# Side-chain replacements in a nanobody modelled against an EexN family lipoprotein

The starting design was a 117-residue nanobody (VHH) directed at an EexN family lipoprotein from Flavobacteriales, possibly a single domain of that protein. All structures and outcomes here were computed, and remain plausible predictions that no experiment has checked.

Target sequence: MKFKLFSIFALAIFATSSCSDPDAWDDEKKQVLIDKCDTEIYDCDCYVKTTVEAFPKAQDYNKTLENESANADAVEAYYQKLDGCMTE

Starting nanobody: DVQLVESGGGVVQPGGSLRLSCVASGYLMWWMDKGWYRQAPGKEREKVAHIAVGETQNYADSAKGRFTISRDESKNTVYLQMNSLRPEDTAAYYCRAERISVFQVYWGQGTLVTVSS

Predicted structure:
């Protein structure tokens, strides 16, 4: 009887060790960037690379851009880097 | 709910000047890529001038040296100063803005520019 609780406990330990990093730029989060990018104005591969470099933690990208005026210095610096991704 | 309203179009003689204005409401022009496009009858719409949020400016070859894009942040407005106007500049001129954070595009209704004797 008590050993079955041990198996459940061990499974919970493995589950905690396999959690994805919510800060990581995985393929799904990068695909969201690609999908919204305006291909008429930007090189969207450049846009994704620049974004990941400017915000190494994916959660910081969302938090920073949710309030541009409260984060004006960071947002302005990021948008200036994106100018380098504009196509003709 | 972003809205763009152009003004300043009209009829002018060759060699004349006009200044177009585009006022935004509902969002700060500061946080948008903004520019001017035009469409002459029977032609595709073309970019005339663009100023990015990072302040990089870009002009079509047909506009270089004659047209100047500028902005006034206190009035939430982008301008197109058009000098040395030619009959081929006759077109409907459209303000375009894009919110970079979400890549949402907004267009004005257009203002007509006619260059004729």
């Amino acid at each position: 009887m008590k050993f079955k609780l041990f198996s459940i406990f061990a499974l919970a330990i493995f589950a905690t060790s396999s959690c994805s990093d919510p800060d990581a730029w995985d393929d799904e989060k990068k695909q969201v960037l690609i999908d919204k990018c305006d291909t008429e104005i930007y090189d969207c591969d450049c846009y994704v690379k620049t974004t990941v470099e400017a915000f190494p933690k994916a959660q910081d990208y969302n938090k920073t851009l949710e309030n541009e005026s409260a984060n004006a210095d960071a947002v302005e610096a990021y948008y200036q880097k994106l100018d380098g991704c504009m196509t003709e | 709910d972003v809205q763009l309203v152009e003004s300043g179009g009209g009829v002018v003689q060759p060699g004349g000047s006009l200044r177009l204005s585009c006022v935004a409401s509902g969002y700060l022009m500061w946080w948008m890529d903004k520019g001017w496009y035009r469409q002459a009858p029977g032609k595709e719409r073309e970019k005339v001038a663009h100023i990015a949020v990072g302040e990089t400016q870009n002009y079509a070859d047909s506009a270089k040296g004659r047209f100047t894009i500028s902005r006034d942040e206190s009035k939430n407005t982008v301008y197109l100063q058009m000098n040395s106007l030619r009959p081929e500049d006759t077109a409907a001129y459209y303000c375009r803005a894009e919110r970079i954070s979400v890549f949402q595009v907004y267009w004005g209704q257009g203002t007509l520019v006619t260059v004729s004797s």

Numbering is sequential along each chain and follows no antibody scheme. The nanobody sat on a largely helical, acidic surface. CDR1 met target E68, A72, E76 and Y79, CDR2 lay against target Y79, D83 and M86, and CDR3 reached target K36, D38, Y42 and Y47. Each variant was made from, and compared with, the incumbent, the best design up to that point.

## L28H + F103L

Binder L28 only grazed target S69, whereas F103 rested against target K36, C37, D38, Y42 and Y47. Predicted binding was greatly reduced. No reliable pose emerged, so neither the new contacts nor each replacement's share could be judged.

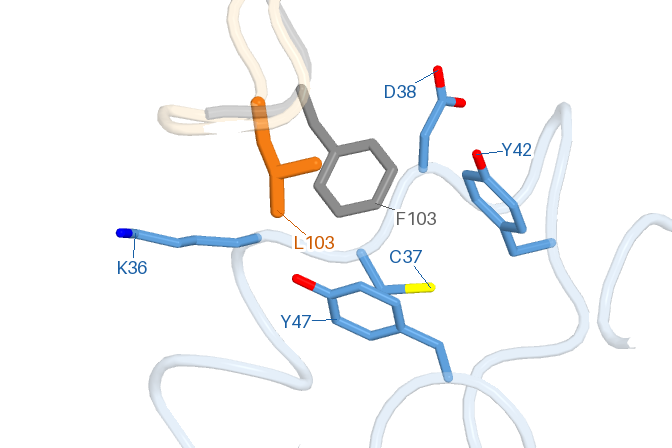
F103L beside target K36, D38, Y42 and Y47, with the old side chain gray, the new one orange and target residues blue. The close-ups each come from a single predicted structure, whose polar contacts are dashed; only those that persist from model to model count as bonds in the text.

## E98Y

Binder E98 lay against target D38, bringing two negative charges together. Tyrosine improved predicted binding, and this variant became the incumbent. Y98 contacted target D38, I41 and Y42 and hydrogen-bonded to the backbone of target K36. Relief of repulsion and broader packing probably both contributed, even though binder W30 and W31 lost contact with target E76.

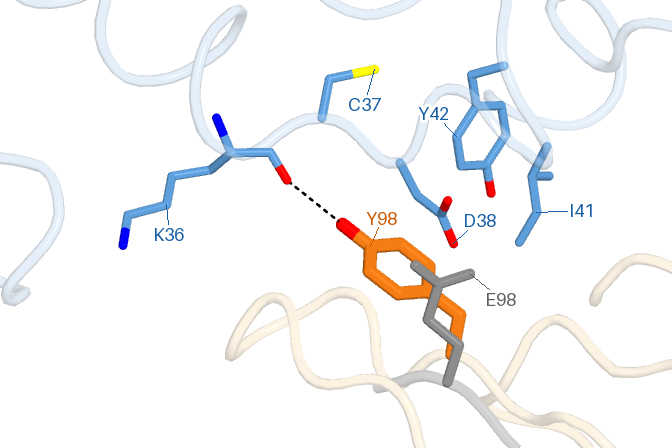
E98Y with target K36, D38, I41 and Y42.

## G54L

The backbone of binder G54 hydrogen-bonded to target D83. With leucine, predicted binding was weaker. L54 reached target E76, Y79 and Q80, but the backbone bonds from binder residues 54 to 56 to target D83 disappeared. The added bulk may have displaced CDR2.

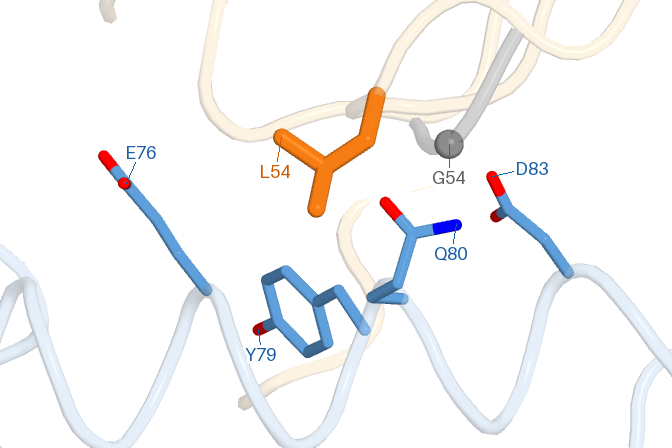
G54L with target E76, Y79, Q80 and D83.

## S101H

In the incumbent, binder S101 touched and hydrogen-bonded to target E68. The replacement was expected to hurt binding severely. H101 kept that bond and added packing and a hydrogen bond with target L65, so the contacts do not explain the loss. The ring may simply have been too large for the site.

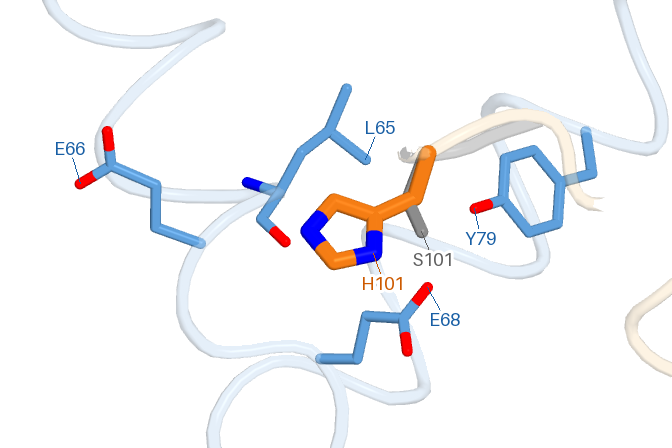
S101H with target L65, E66, E68 and Y79.

## Y98L

Binder Y98 covered target D38, I41 and Y42 and bonded to the backbone of target K36. Predicted binding fell with leucine. L98 retained only the contacts with target D38 and I41, suggesting that tyrosine's reach and hydroxyl mattered beyond its lack of charge.

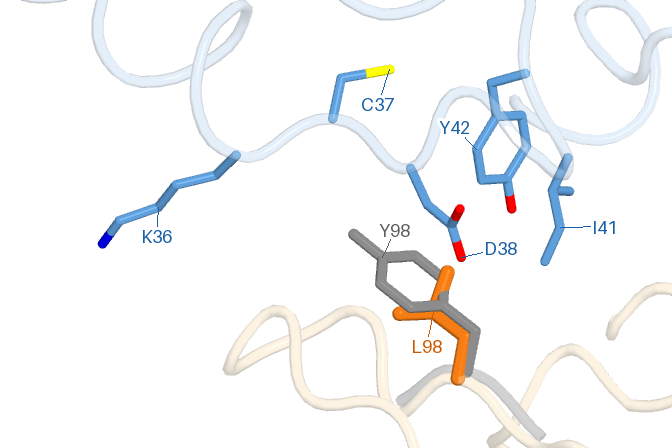
Y98L with target K36, D38, I41 and Y42.

## Y27W + G54A

Binder Y27 lay against target E68 and hydrogen-bonded to it, while G54 made its backbone bond to target D83. Together, the replacements reduced predicted binding. W27 still touched target E68 but made no hydrogen bond. A54 kept its bond and contacted target Q80 and D83. Either the missing hydroxyl or the added methyl could have been responsible.

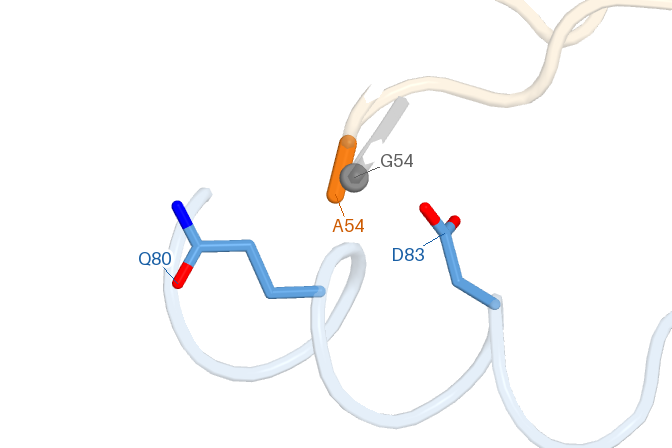
G54A with target Q80 and D83.

## Y27L + F103M

Binder Y27 was bonded to target E68, and F103 now rested on target L33 and K36. This pair was expected to hurt binding. L27 made no lasting contact with the target, and M103 touched only target K36. Both positions lost contacts, so the cost could not be assigned to one.

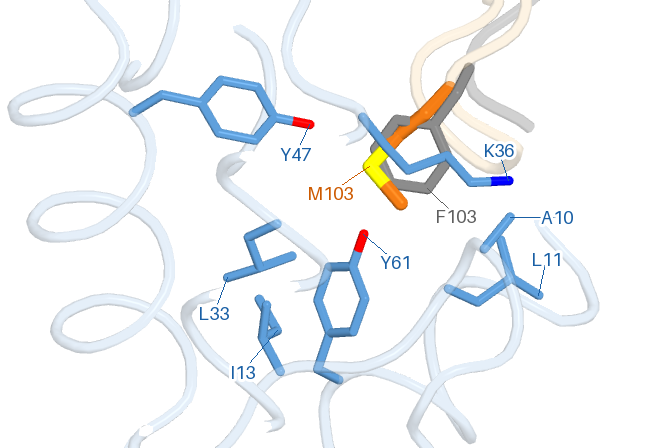
F103M with target L33, K36, Y47 and Y61.

## R96N + F103L

Binder R96 formed a salt bridge with target D38 and touched target E40, while F103 met target L33 and K36. Predicted binding was far weaker, and the model found no dependable pose. Both variants containing F103L had behaved this way, which cast suspicion on that leucine, although it was never tested alone.

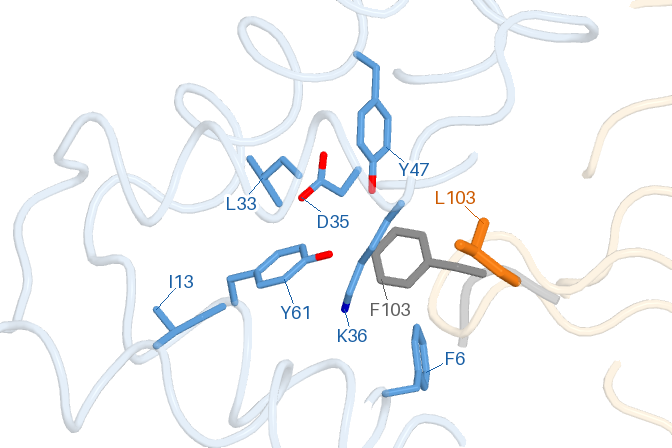
F103L with target L33, K36, Y47 and Y61.

## R96H

Here binder R96, the partner of target D38 and E40, was replaced alone. Predicted binding was essentially unchanged, and the incumbent was retained. H96 lost the salt bridge and merely brushed target I41. The bridge therefore seemed dispensable, perhaps because pairing two charges barely repaid the cost of removing their surrounding water.

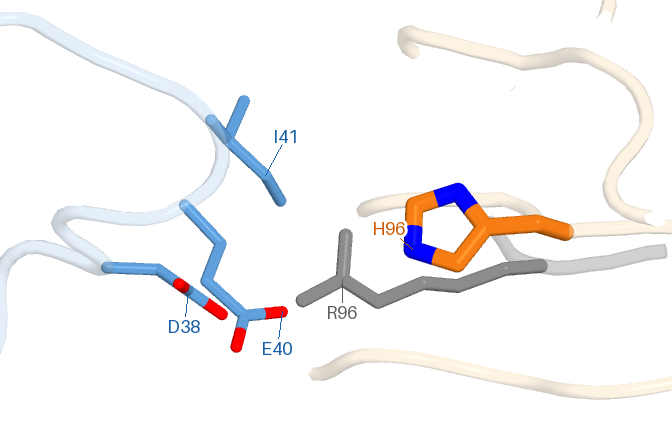
R96H with target D38, E40 and I41.

## V53A + F103M

Binder V53 lay on target Y79, and F103 on target L33 and K36. Predicted binding was stronger, making this the new incumbent, with Y98 carried forward. A53 still touched target Y79, while M103 kept both contacts and added target Y47. Binder residues 54 and 55 lost their backbone bonds to target D83, so these were apparently not essential.

Flexible methionine may have fitted its patch better, or alanine may have eased crowding; neither was isolated. The result also made Y27L the likelier liability in the earlier pairing with F103M.

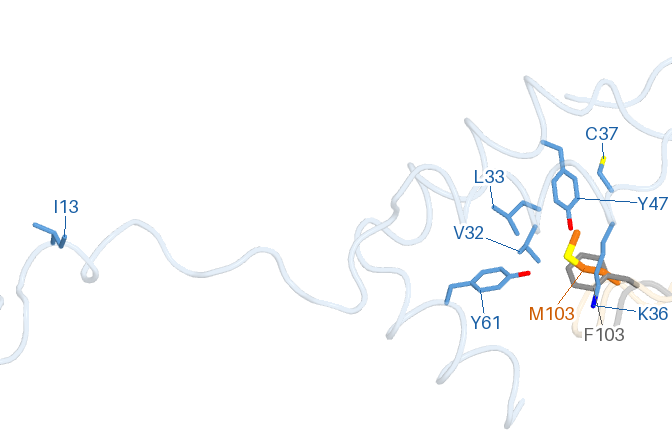
F103M with target V32, L33, K36 and Y47.

## W31L

Binder W31 spanned target E68, A72 and Y79. Leucine reduced predicted binding. Of those three contacts, L31 kept only target E68, probably because it lacked the broad indole surface needed to lie along the helix.

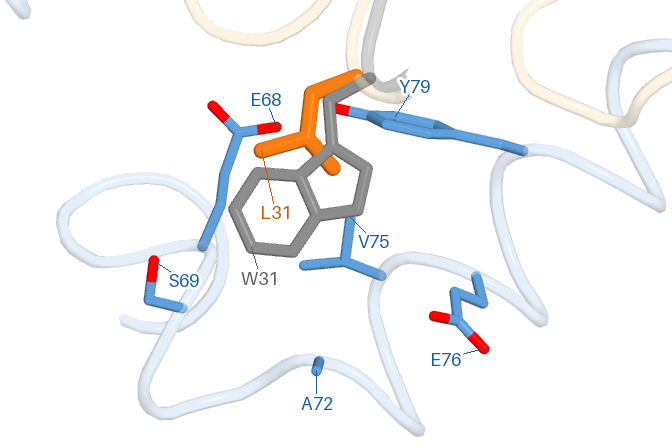
W31L with target E68, A72, E76 and Y79.

## A52G + I100L

Binder A52 touched target M86, and I100 sat against target Y79 and L82. The variant had weaker predicted binding. G52 scarcely reached the target, while L100 contacted target K36, Y47 and Y79. Binder Y27 and W31 both lost target E68. Removing the methyl at position 52 may have loosened CDR2, but the two effects were not separated.

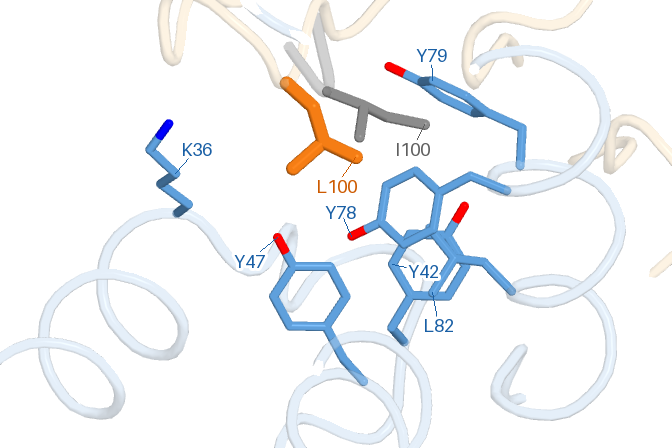
I100L with target K36, Y47, Y79 and L82.

## G54F

By this stage binder G54 only skimmed target Y79, Q80 and D83. Phenylalanine sharply reduced predicted binding. F54 packed against target E76, Y79 and Q80 and made a backbone bond to target D83. However, binder A53 lost target Y79, and binder D33 approached the like-charged target D83. As with leucine, bulk here probably shifted the fit of neighbouring residues.

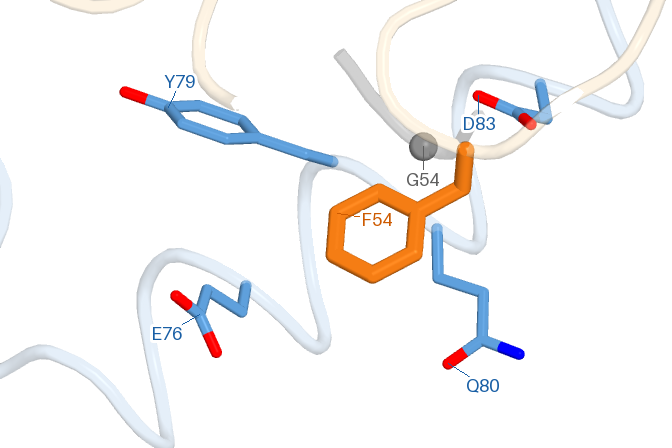
G54F with target E76, Y79, Q80 and D83.

## N58K + I100L

Binder N58 hydrogen-bonded to the backbone of target T87, and I100 contacted target Y79 and L82. Predicted binding stayed about the same, so the incumbent stood. K58 touched target M86 and formed a salt bridge with target E88, while L100 met target Y42 and Y79. Binder S101 lost its bond to target E68. Gains and losses may have cancelled, or both replacements may have been neutral.

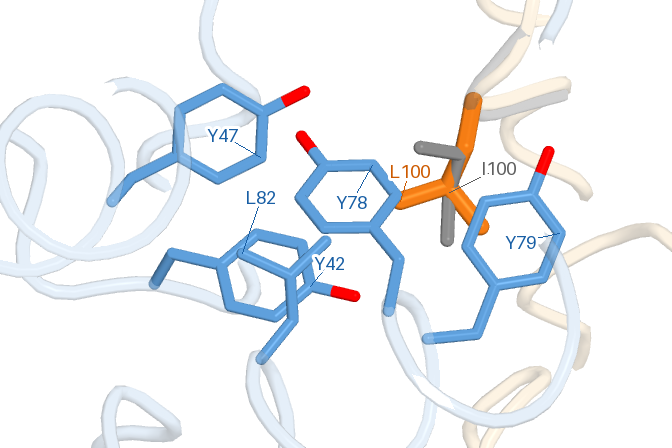
I100L with target Y42, Y47, Y79 and L82.

## T56R + S101T

Binder T56 bonded to target D83 through both backbone and side chain and touched target M86. Binder S101 bonded to target E68. The combination was expected to hurt binding greatly. R56 remained on target D83 and M86 but formed no salt bridge. T101 contacted target L65 and E68, trading serine's hydrogen bond for a backbone bond to target K36. Crowding at position 101 would agree with the histidine result, though arginine could also have contributed.

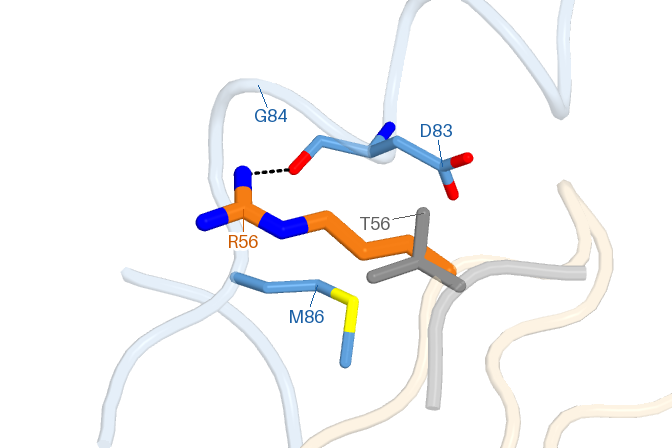
T56R with target D83, G84 and M86.

## S101D

Binder S101, hydrogen-bonded to target E68, was replaced alone. Predicted binding was much weaker. D101 lost the bond and placed its carboxylate beside that of target E68. Repulsion probably compounded the site's apparent intolerance of anything larger than serine.

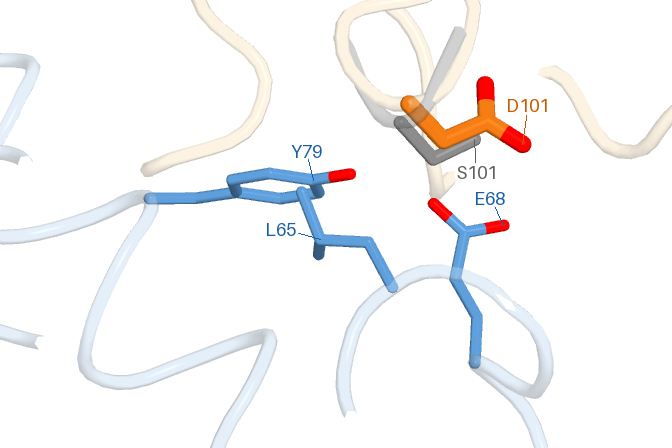
S101D with target L65, E68 and Y79.

## The resulting design

The best design carried V53A + E98Y + F103M. Its predicted binding was far stronger than that of the starting design, and its interface was modelled with confidence.

Final nanobody: DVQLVESGGGVVQPGGSLRLSCVASGYLMWWMDKGWYRQAPGKEREKVAHIAAGETQNYADSAKGRFTISRDESKNTVYLQMNSLRPEDTAAYYCRAYRISVMQVYWGQGTLVTVSS

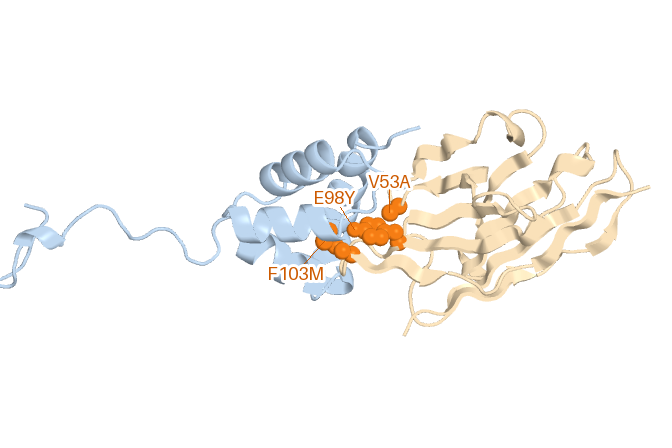
The whole final complex, with the target pale blue, the binder pale orange and the side chains that differ from the start as orange spheres.

## What the predictions favor for this target

The predictions favored aromatic side chains at two binder positions: tyrosine at 98, covering target D38 and Y42 and bonding to the backbone of target K36, and tryptophan at 31, across target E68, A72 and Y79. Leucine was a poorer substitute at both. Methionine at binder 103, on target L33, K36 and Y47, was favored in combination with alanine at binder 53.

Target E68 was held by the hydroxyls of binder Y27 and S101 and by a salt bridge from the untested R99. Binder T56 bonded to target D83, while binder A52 and I100 supplied nonpolar contacts with target M86, Y79 and L82. Every variant altering binder position 54 or 101 had weaker predicted binding, which argues for keeping glycine and serine there.

The predictions disfavored acidic side chains facing target D38 or E68, bulk at binder 54 and 101, and possibly leucine at binder 103. Despite the acidic surface, positive charge at binder 58 or 96 brought no evident advantage.